Biochemist: The target is the flagellar secretion chaperone FliS from unclassified Spirochaetota: MDKENILHYRETQIKTASKGKLIVILYDGLLRFLDIALENIPKKKYDVVNNNIIKAQDIITELIMSLNMDAGDISQKLFSIYTFFNKMLIEGNMKKDPKPIIFVRKMAAELRDAWNQIANKGGTPDIEDMKKDGGIDVAG

The starting nanobody, numbered sequentially along its chain, is: QVQLVETGGGLVQPGGSLRLSCTASGFTFSSAPMTWYRQAPGKQRELVAVINKSGSKTNYTDSVRGRFTISRDNTKNMVYLQMNSLKPEDTAVYYCNVLGGDSWGQGTQVTVSS

Here is the predicted structure of the unmutated complex.
Amino acid sequence: MDKENILHYRETQIKTASKGKLIVILYDGLLRFLDIALENIPKKKYDVVNNNIIKAQDIITELIMSLNMDAGDISQKLFSIYTFFNKMLIEGNMKKDPKPIIFVRKMAAELRDAWNQIANKGGTPDIEDMKKDGGIDVAG
Amino acid sequence: QVQLVETGGGLVQPGGSLRLSCTASGFTFSSAPMTWYRQAPGKQRELVAVINKSGSKTNYTDSVRGRFTISRDNTKNMVYLQMNSLKPEDTAVYYCNVLGGDSWGQGTQVTVSS
């Protein structure tokens, strides 16, 4: 296989990457922006905090746009969780209070791990598998 | 202070159409994703549609997909909901909001009845 065919094959793999792996990449970006915001609250660099919270909110919106709302109750629960994330980030950014932001980070990390487990199974991502891993049983 | 004013509701027959409008103020509208929700009597407020800040991407609850269209005009600070093929189960008070916002307008009543 020559170099041009290898490059074309890699481009095709990237374009057809599983939706679960793409979602994990979005979560990793979300967590990074939340961490930068959290680091800069005690430093009182509030322009950096604001910019990174806005970037985190853009990722949350992208996650909402990627939801398959035809998948029933799990998609509605995820939408409610993402809406709640955005509410908490608005409050944390407005008050420069790290507590709501820390809470979103914790829940986002748990959801990220659940998506990562689904992506690593090697099959087509299934939102129903997230019920088992994604925090539906978190209180139980 | 965030202010949201919903208009365009009314009484229509099944299969009819309505266009809802929402005028928004008190925040940077062009930087905010916007939502439409509805609340039927005795039920919780539920998602209808969401639109990103540029208007380039949308999502809908399954019960309205293909019948309703959310859009926005960032030059007028307005968000719209075009409702086609209306059904009696679409009867509700409709509200717009910023995603995650907790300030609400009065809403606009949509009644679908023969």

Structural biologist: Every structure and effect on binding here comes from computation, not from experiment.

Biochemist: The first trial is p.Lys57Leu, in the binder's CDR2. What happens?

Structural biologist: Lys57 lies against the target's Glu62 and Met65, forming a salt bridge with the glutamate. With leucine, computed binding goes down. Leu57 keeps only the Met65 contact, so losing the charge pair probably explains the drop.

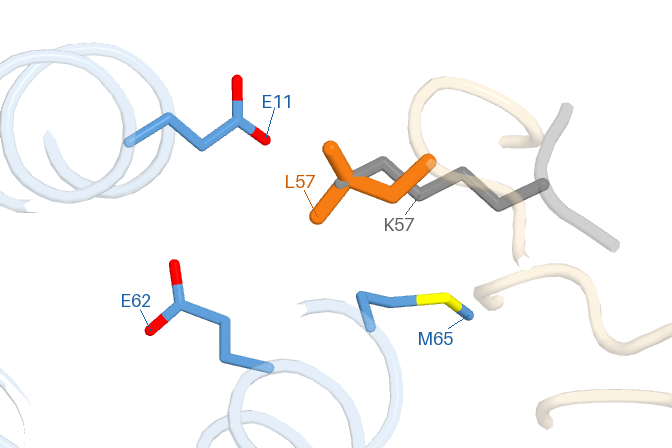
The p.Lys57Leu site, with the old side chain in gray, the new one in orange and target Glu62 and Met65 in blue. Dashes in these pictures mark polar contacts in a single prediction; the discussion ignores those that don't recur across predictions.

Biochemist: What about p.Asn52Ser, in the same loop?

Structural biologist: Asn52 just grazes the target's Thr61 and Met65. The mutation comes out behind in the prediction. Serine grazes the same residues, so the contacts don't explain the loss.

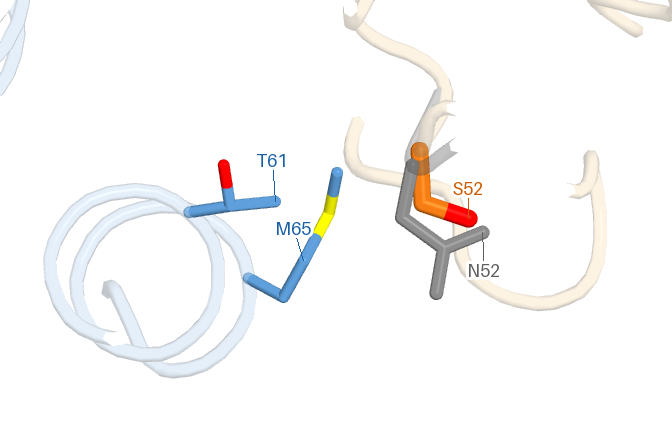
The p.Asn52Ser site with target Thr61 and Met65.

Biochemist: How does p.Leu99Ser fare, in CDR3?

Structural biologist: Leu99 nestles among the target's Ile64, Phe79, Thr83 and Asn86, and its backbone hydrogen-bonds to Asn86. The predicted loss is large, and the variant cannot be placed reliably on the target. Serine is probably too small and polar for this partly hydrophobic patch.

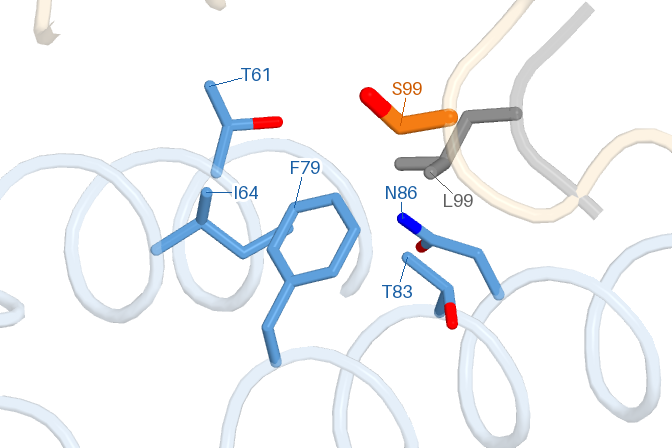
The p.Leu99Ser site with target Ile64, Phe79, Thr83 and Asn86.

Biochemist: And p.Ser31Asn, in CDR1?

Structural biologist: Ser31 has no consistent contact with the target. Predicted binding is improved, so Asn31 enters the parent sequence, on which later mutations are made. It brushes the target's Ile54, perhaps through its longer reach, though so light a contact is a thin explanation.

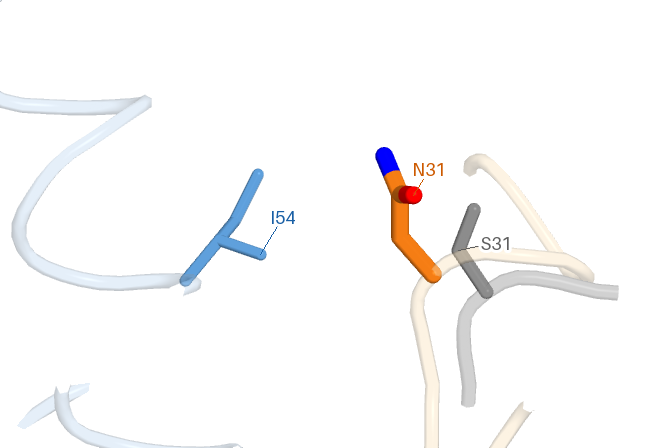
The p.Ser31Asn site with target Ile54.

Biochemist: What does p.Lys53Tyr do, back in CDR2?

Structural biologist: Lys53 rests against the target's Asp58 and forms a salt bridge with it. Tyrosine is predicted to destabilize the complex greatly, and no trustworthy arrangement of the two chains emerges. A neutral ring cannot replace the charge pairing, and its bulk may also fit poorly.

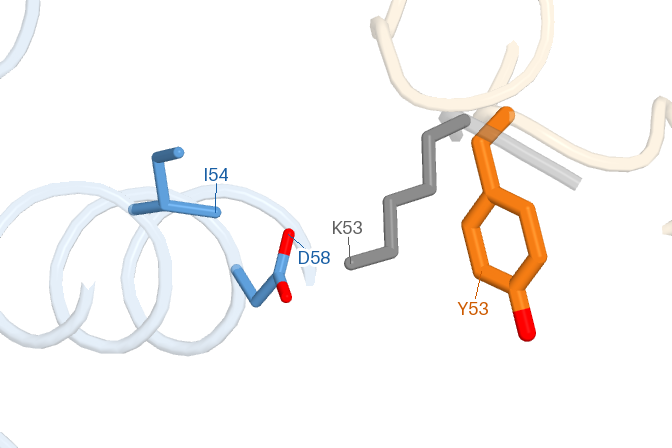
The p.Lys53Tyr site with target Ile54 and Asp58.

Biochemist: And p.Lys53Arg?

Structural biologist: This replaces the same lysine, paired with the target's Asp58. Computed binding goes up, and Arg53 joins Asn31 in the parent sequence. Arginine keeps the salt bridge and also reaches the target's Ile54. Elsewhere, binder Asn31 settles against Ile54, and binder Asn59 against target Met69. The likely advantage is a longer side chain that covers more surface while staying positive.

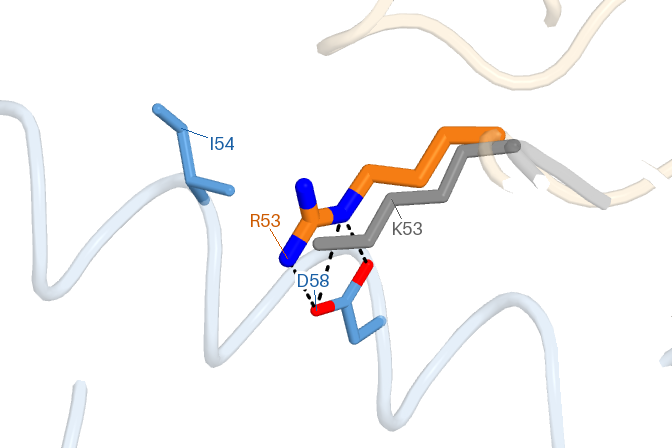
The p.Lys53Arg site with target Ile54 and Asp58.

Biochemist: What comes of p.Pro33Thr, in CDR1?

Structural biologist: Pro33 makes only glancing contact with the target's Thr61 and Asn86. The mutation is predicted to stabilize the complex and is carried forward. Thr33 hydrogen-bonds to Thr61, which suggests that this target hydroxyl benefits from a polar partner that proline's ring cannot offer.

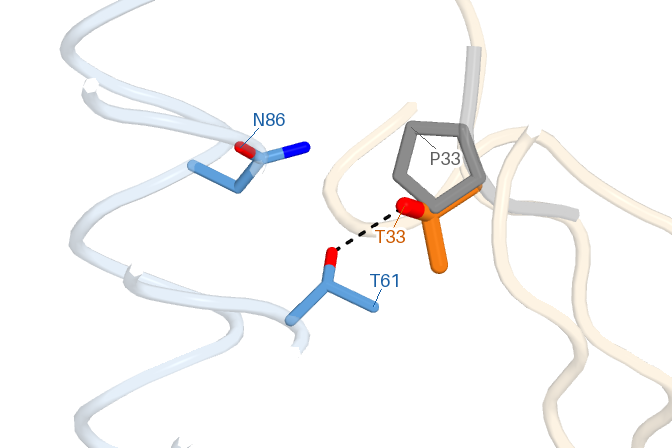
The p.Pro33Thr site with target Thr61 and Asn86.

Biochemist: How about p.Val98Leu, in CDR3?

Structural biologist: Val98 skims the target's Ile90. Predicted binding is essentially unchanged, so valine stays. Leucine also only skims Ile90, so its extra carbon seems to bury little. Binder Asp102 gains a contact with target Lys87, without evident benefit.

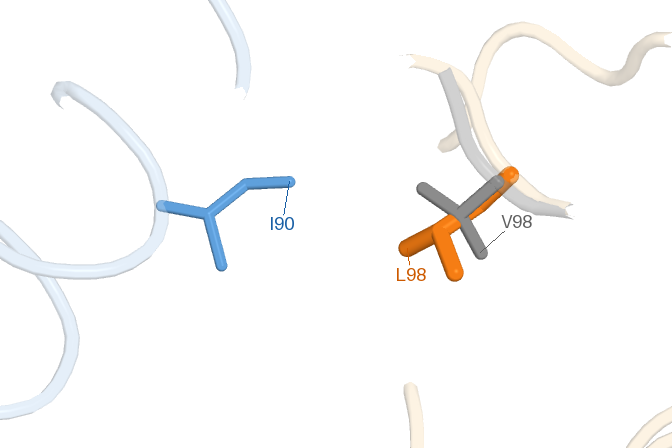
The p.Val98Leu site with target Ile90.

Biochemist: What happens next door with p.Leu99Thr?

Structural biologist: Leu99 still meets the target's Ile64, Phe79, Thr83 and Asn86, with its backbone bonded to Asn86. Predicted binding is reduced. Threonine retains only the Thr83 contact, and the hydrogen bond is gone. Its short side chain apparently cannot span the patch as leucine does.

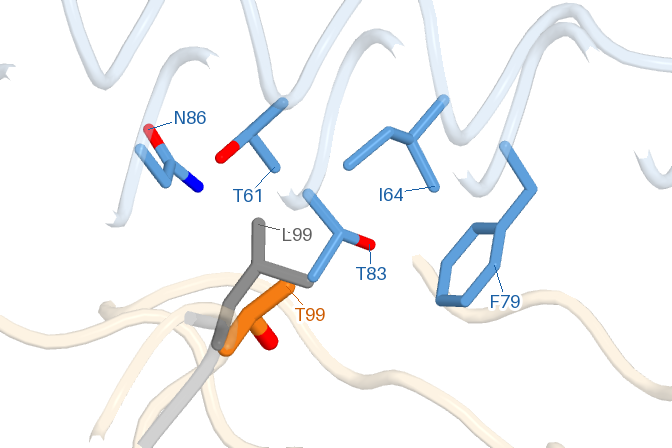
The p.Leu99Thr site with target Ile64, Phe79, Thr83 and Asn86.

Biochemist: And p.Thr33Val, in CDR1?

Structural biologist: The parent's Thr33 hydrogen-bonds to the target's Thr61. Valine brings a predicted loss. It still touches Thr61, but without the bond. Valine has nearly the same shape as threonine, with a methyl in place of the hydroxyl, so the comparison points to the hydroxyl as the useful feature.

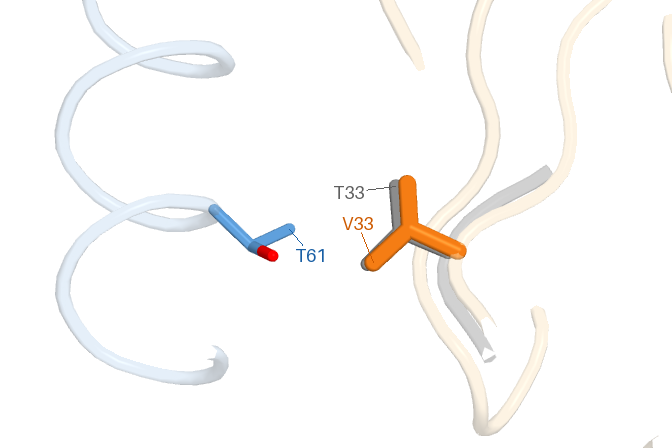
The p.Thr33Val site with target Thr61.

Biochemist: What does p.Gly100Pro do in CDR3?

Structural biologist: Gly100 lies in faint contact with the target's Thr83, Lys87 and Ile90. Computed binding falls steeply, and the variant has no dependable placement from which to read contacts. Proline adds bulk and restricts the backbone, and either could disturb the loop beside the binder's Leu99.

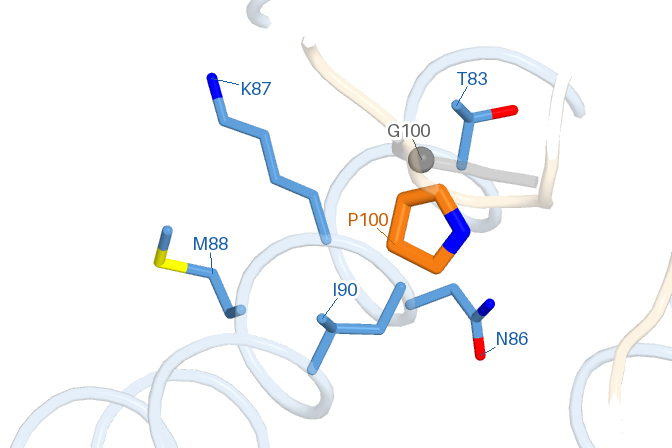
The p.Gly100Pro variant laid onto the parent's pose, with target Thr83, Lys87 and Ile90.

Biochemist: How does p.Asn52Ser behave in the current parent sequence?

Structural biologist: Asn52 still only brushes the target's Thr61 and Met65. This time the prediction comes out about level, and asparagine stays. Serine makes the same light contacts. Its earlier cost may depend on the surrounding sequence, but the contacts don't show how.

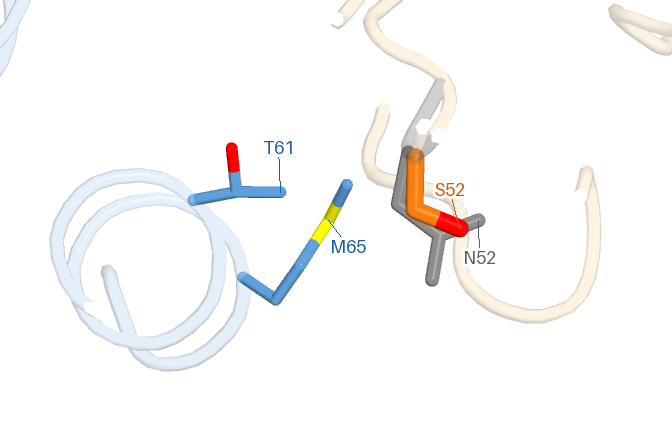
The p.Asn52Ser site in this parent, with target Thr61 and Met65.

Biochemist: What about p.Gly100Ala?

Structural biologist: The glycine again lies just within reach of the target's Thr83, Lys87 and Ile90. Alanine comes out far behind in the prediction, even though it makes fuller contact with Thr83 and Lys87. Together with proline, this suggests that the position has little room for a side chain, or needs a backbone shape that glycine adopts most easily.

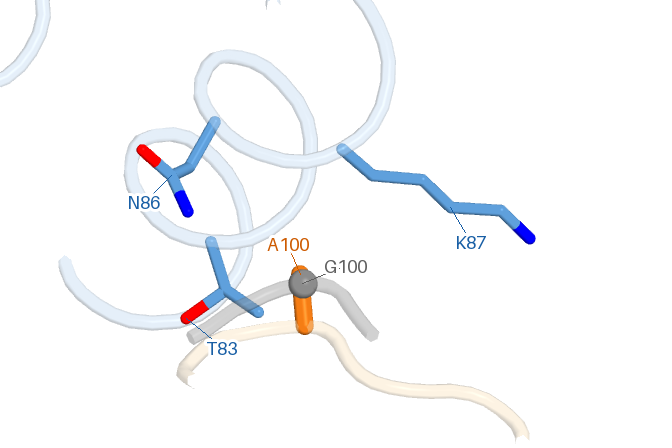
The p.Gly100Ala site with target Thr83, Asn86 and Lys87.

Biochemist: And p.Val98Arg?

Structural biologist: Val98 has only its marginal contact with the target's Ile90. Computed binding holds about steady, and the parent sequence is kept. Arginine leans more fully on Ile90, but since neither it nor leucine matters much, this position probably lies at a tolerant edge of the interface.

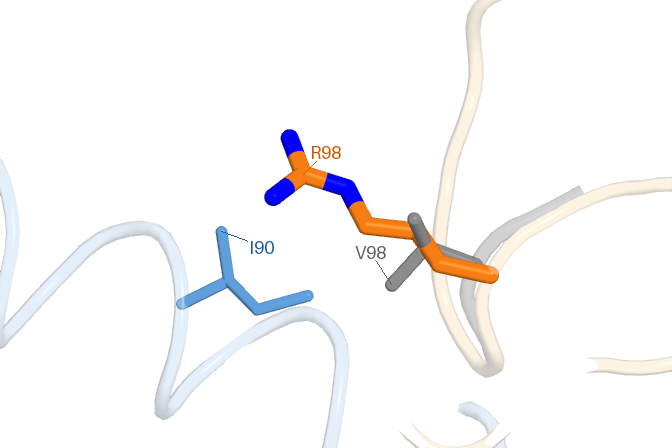
The p.Val98Arg site with target Ile90.

Biochemist: What comes of p.Leu99Arg?

Structural biologist: Leu99 sits among the target's Ile64, Phe79, Thr83 and Asn86. Arginine causes a large predicted loss and leaves the binder's placement uncertain. It has ample length, but burying a charge beside Ile64 and Phe79 is probably costly. With serine and threonine, it suggests that this site needs both bulk and hydrophobicity.

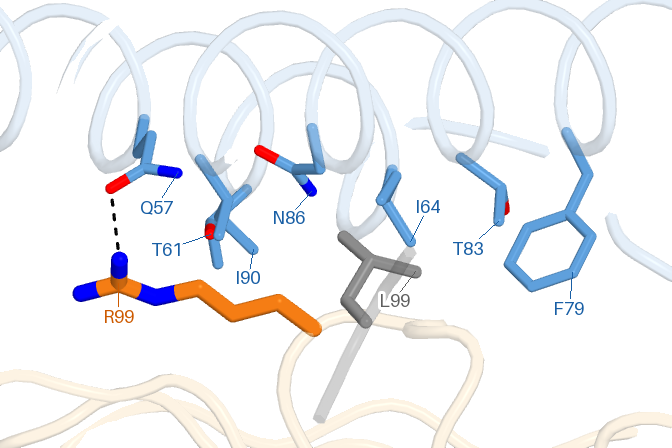
The p.Leu99Arg site with target Ile64, Phe79, Thr83 and Asn86.

Biochemist: Which design is best overall?

Structural biologist: The one carrying p.Ser31Asn, p.Pro33Thr and p.Lys53Arg: QVQLVETGGGLVQPGGSLRLSCTASGFTFSNATMTWYRQAPGKQRELVAVINRSGSKTNYTDSVRGRFTISRDNTKNMVYLQMNSLKPEDTAVYYCNVLGGDSWGQGTQVTVSS

Its predicted binding is greatly improved over the start, and its interface is modelled with confidence.

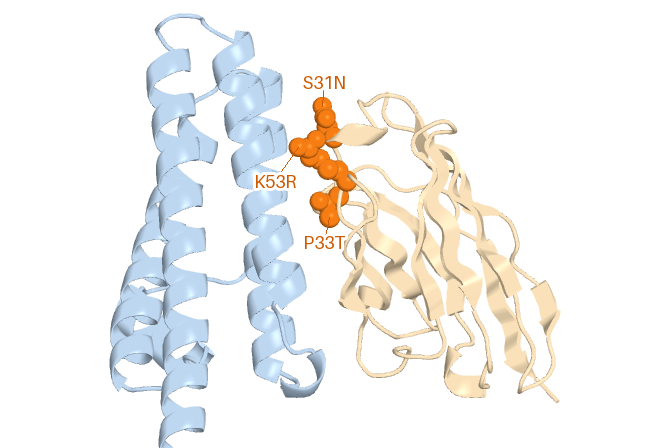
The whole final complex, with the target in pale blue, the binder in pale orange and the side chains that differ from the start as orange spheres.

Biochemist: So what does this target want from a binder?

Structural biologist: The predictions favor a hydrophobic anchor supported by matched charges and polar contacts. In CDR3, that means leucine at 99 against the target's Ile64, Phe79, Thr83 and Asn86, followed by glycine at 100. In CDR2, they favor positive side chains facing acidic ones: arginine at 53 for target Asp58, and lysine at 57 for target Glu62. In CDR1, they favor threonine at 33 to hydrogen-bond with target Thr61, and asparagine at 31 against target Ile54.

Other modelled contacts are untested by mutation. Binder Leu47 meets target Phe79, binder Val50 covers target Ile64 and Met65, and binder Asn59 hydrogen-bonds to the target backbone at Ile64 and Leu67. Binder Asp102 forms a salt bridge with target Lys87, while binder Asp62 sits near target Asp70, a possible repulsion.

The predictions argue against removing the positive charge at binder position 53 or 57, losing the hydroxyl at 33, putting small polar or charged residues at 99, or adding a side chain at 100. They show no advantage for serine at 52, or for leucine or arginine at 98.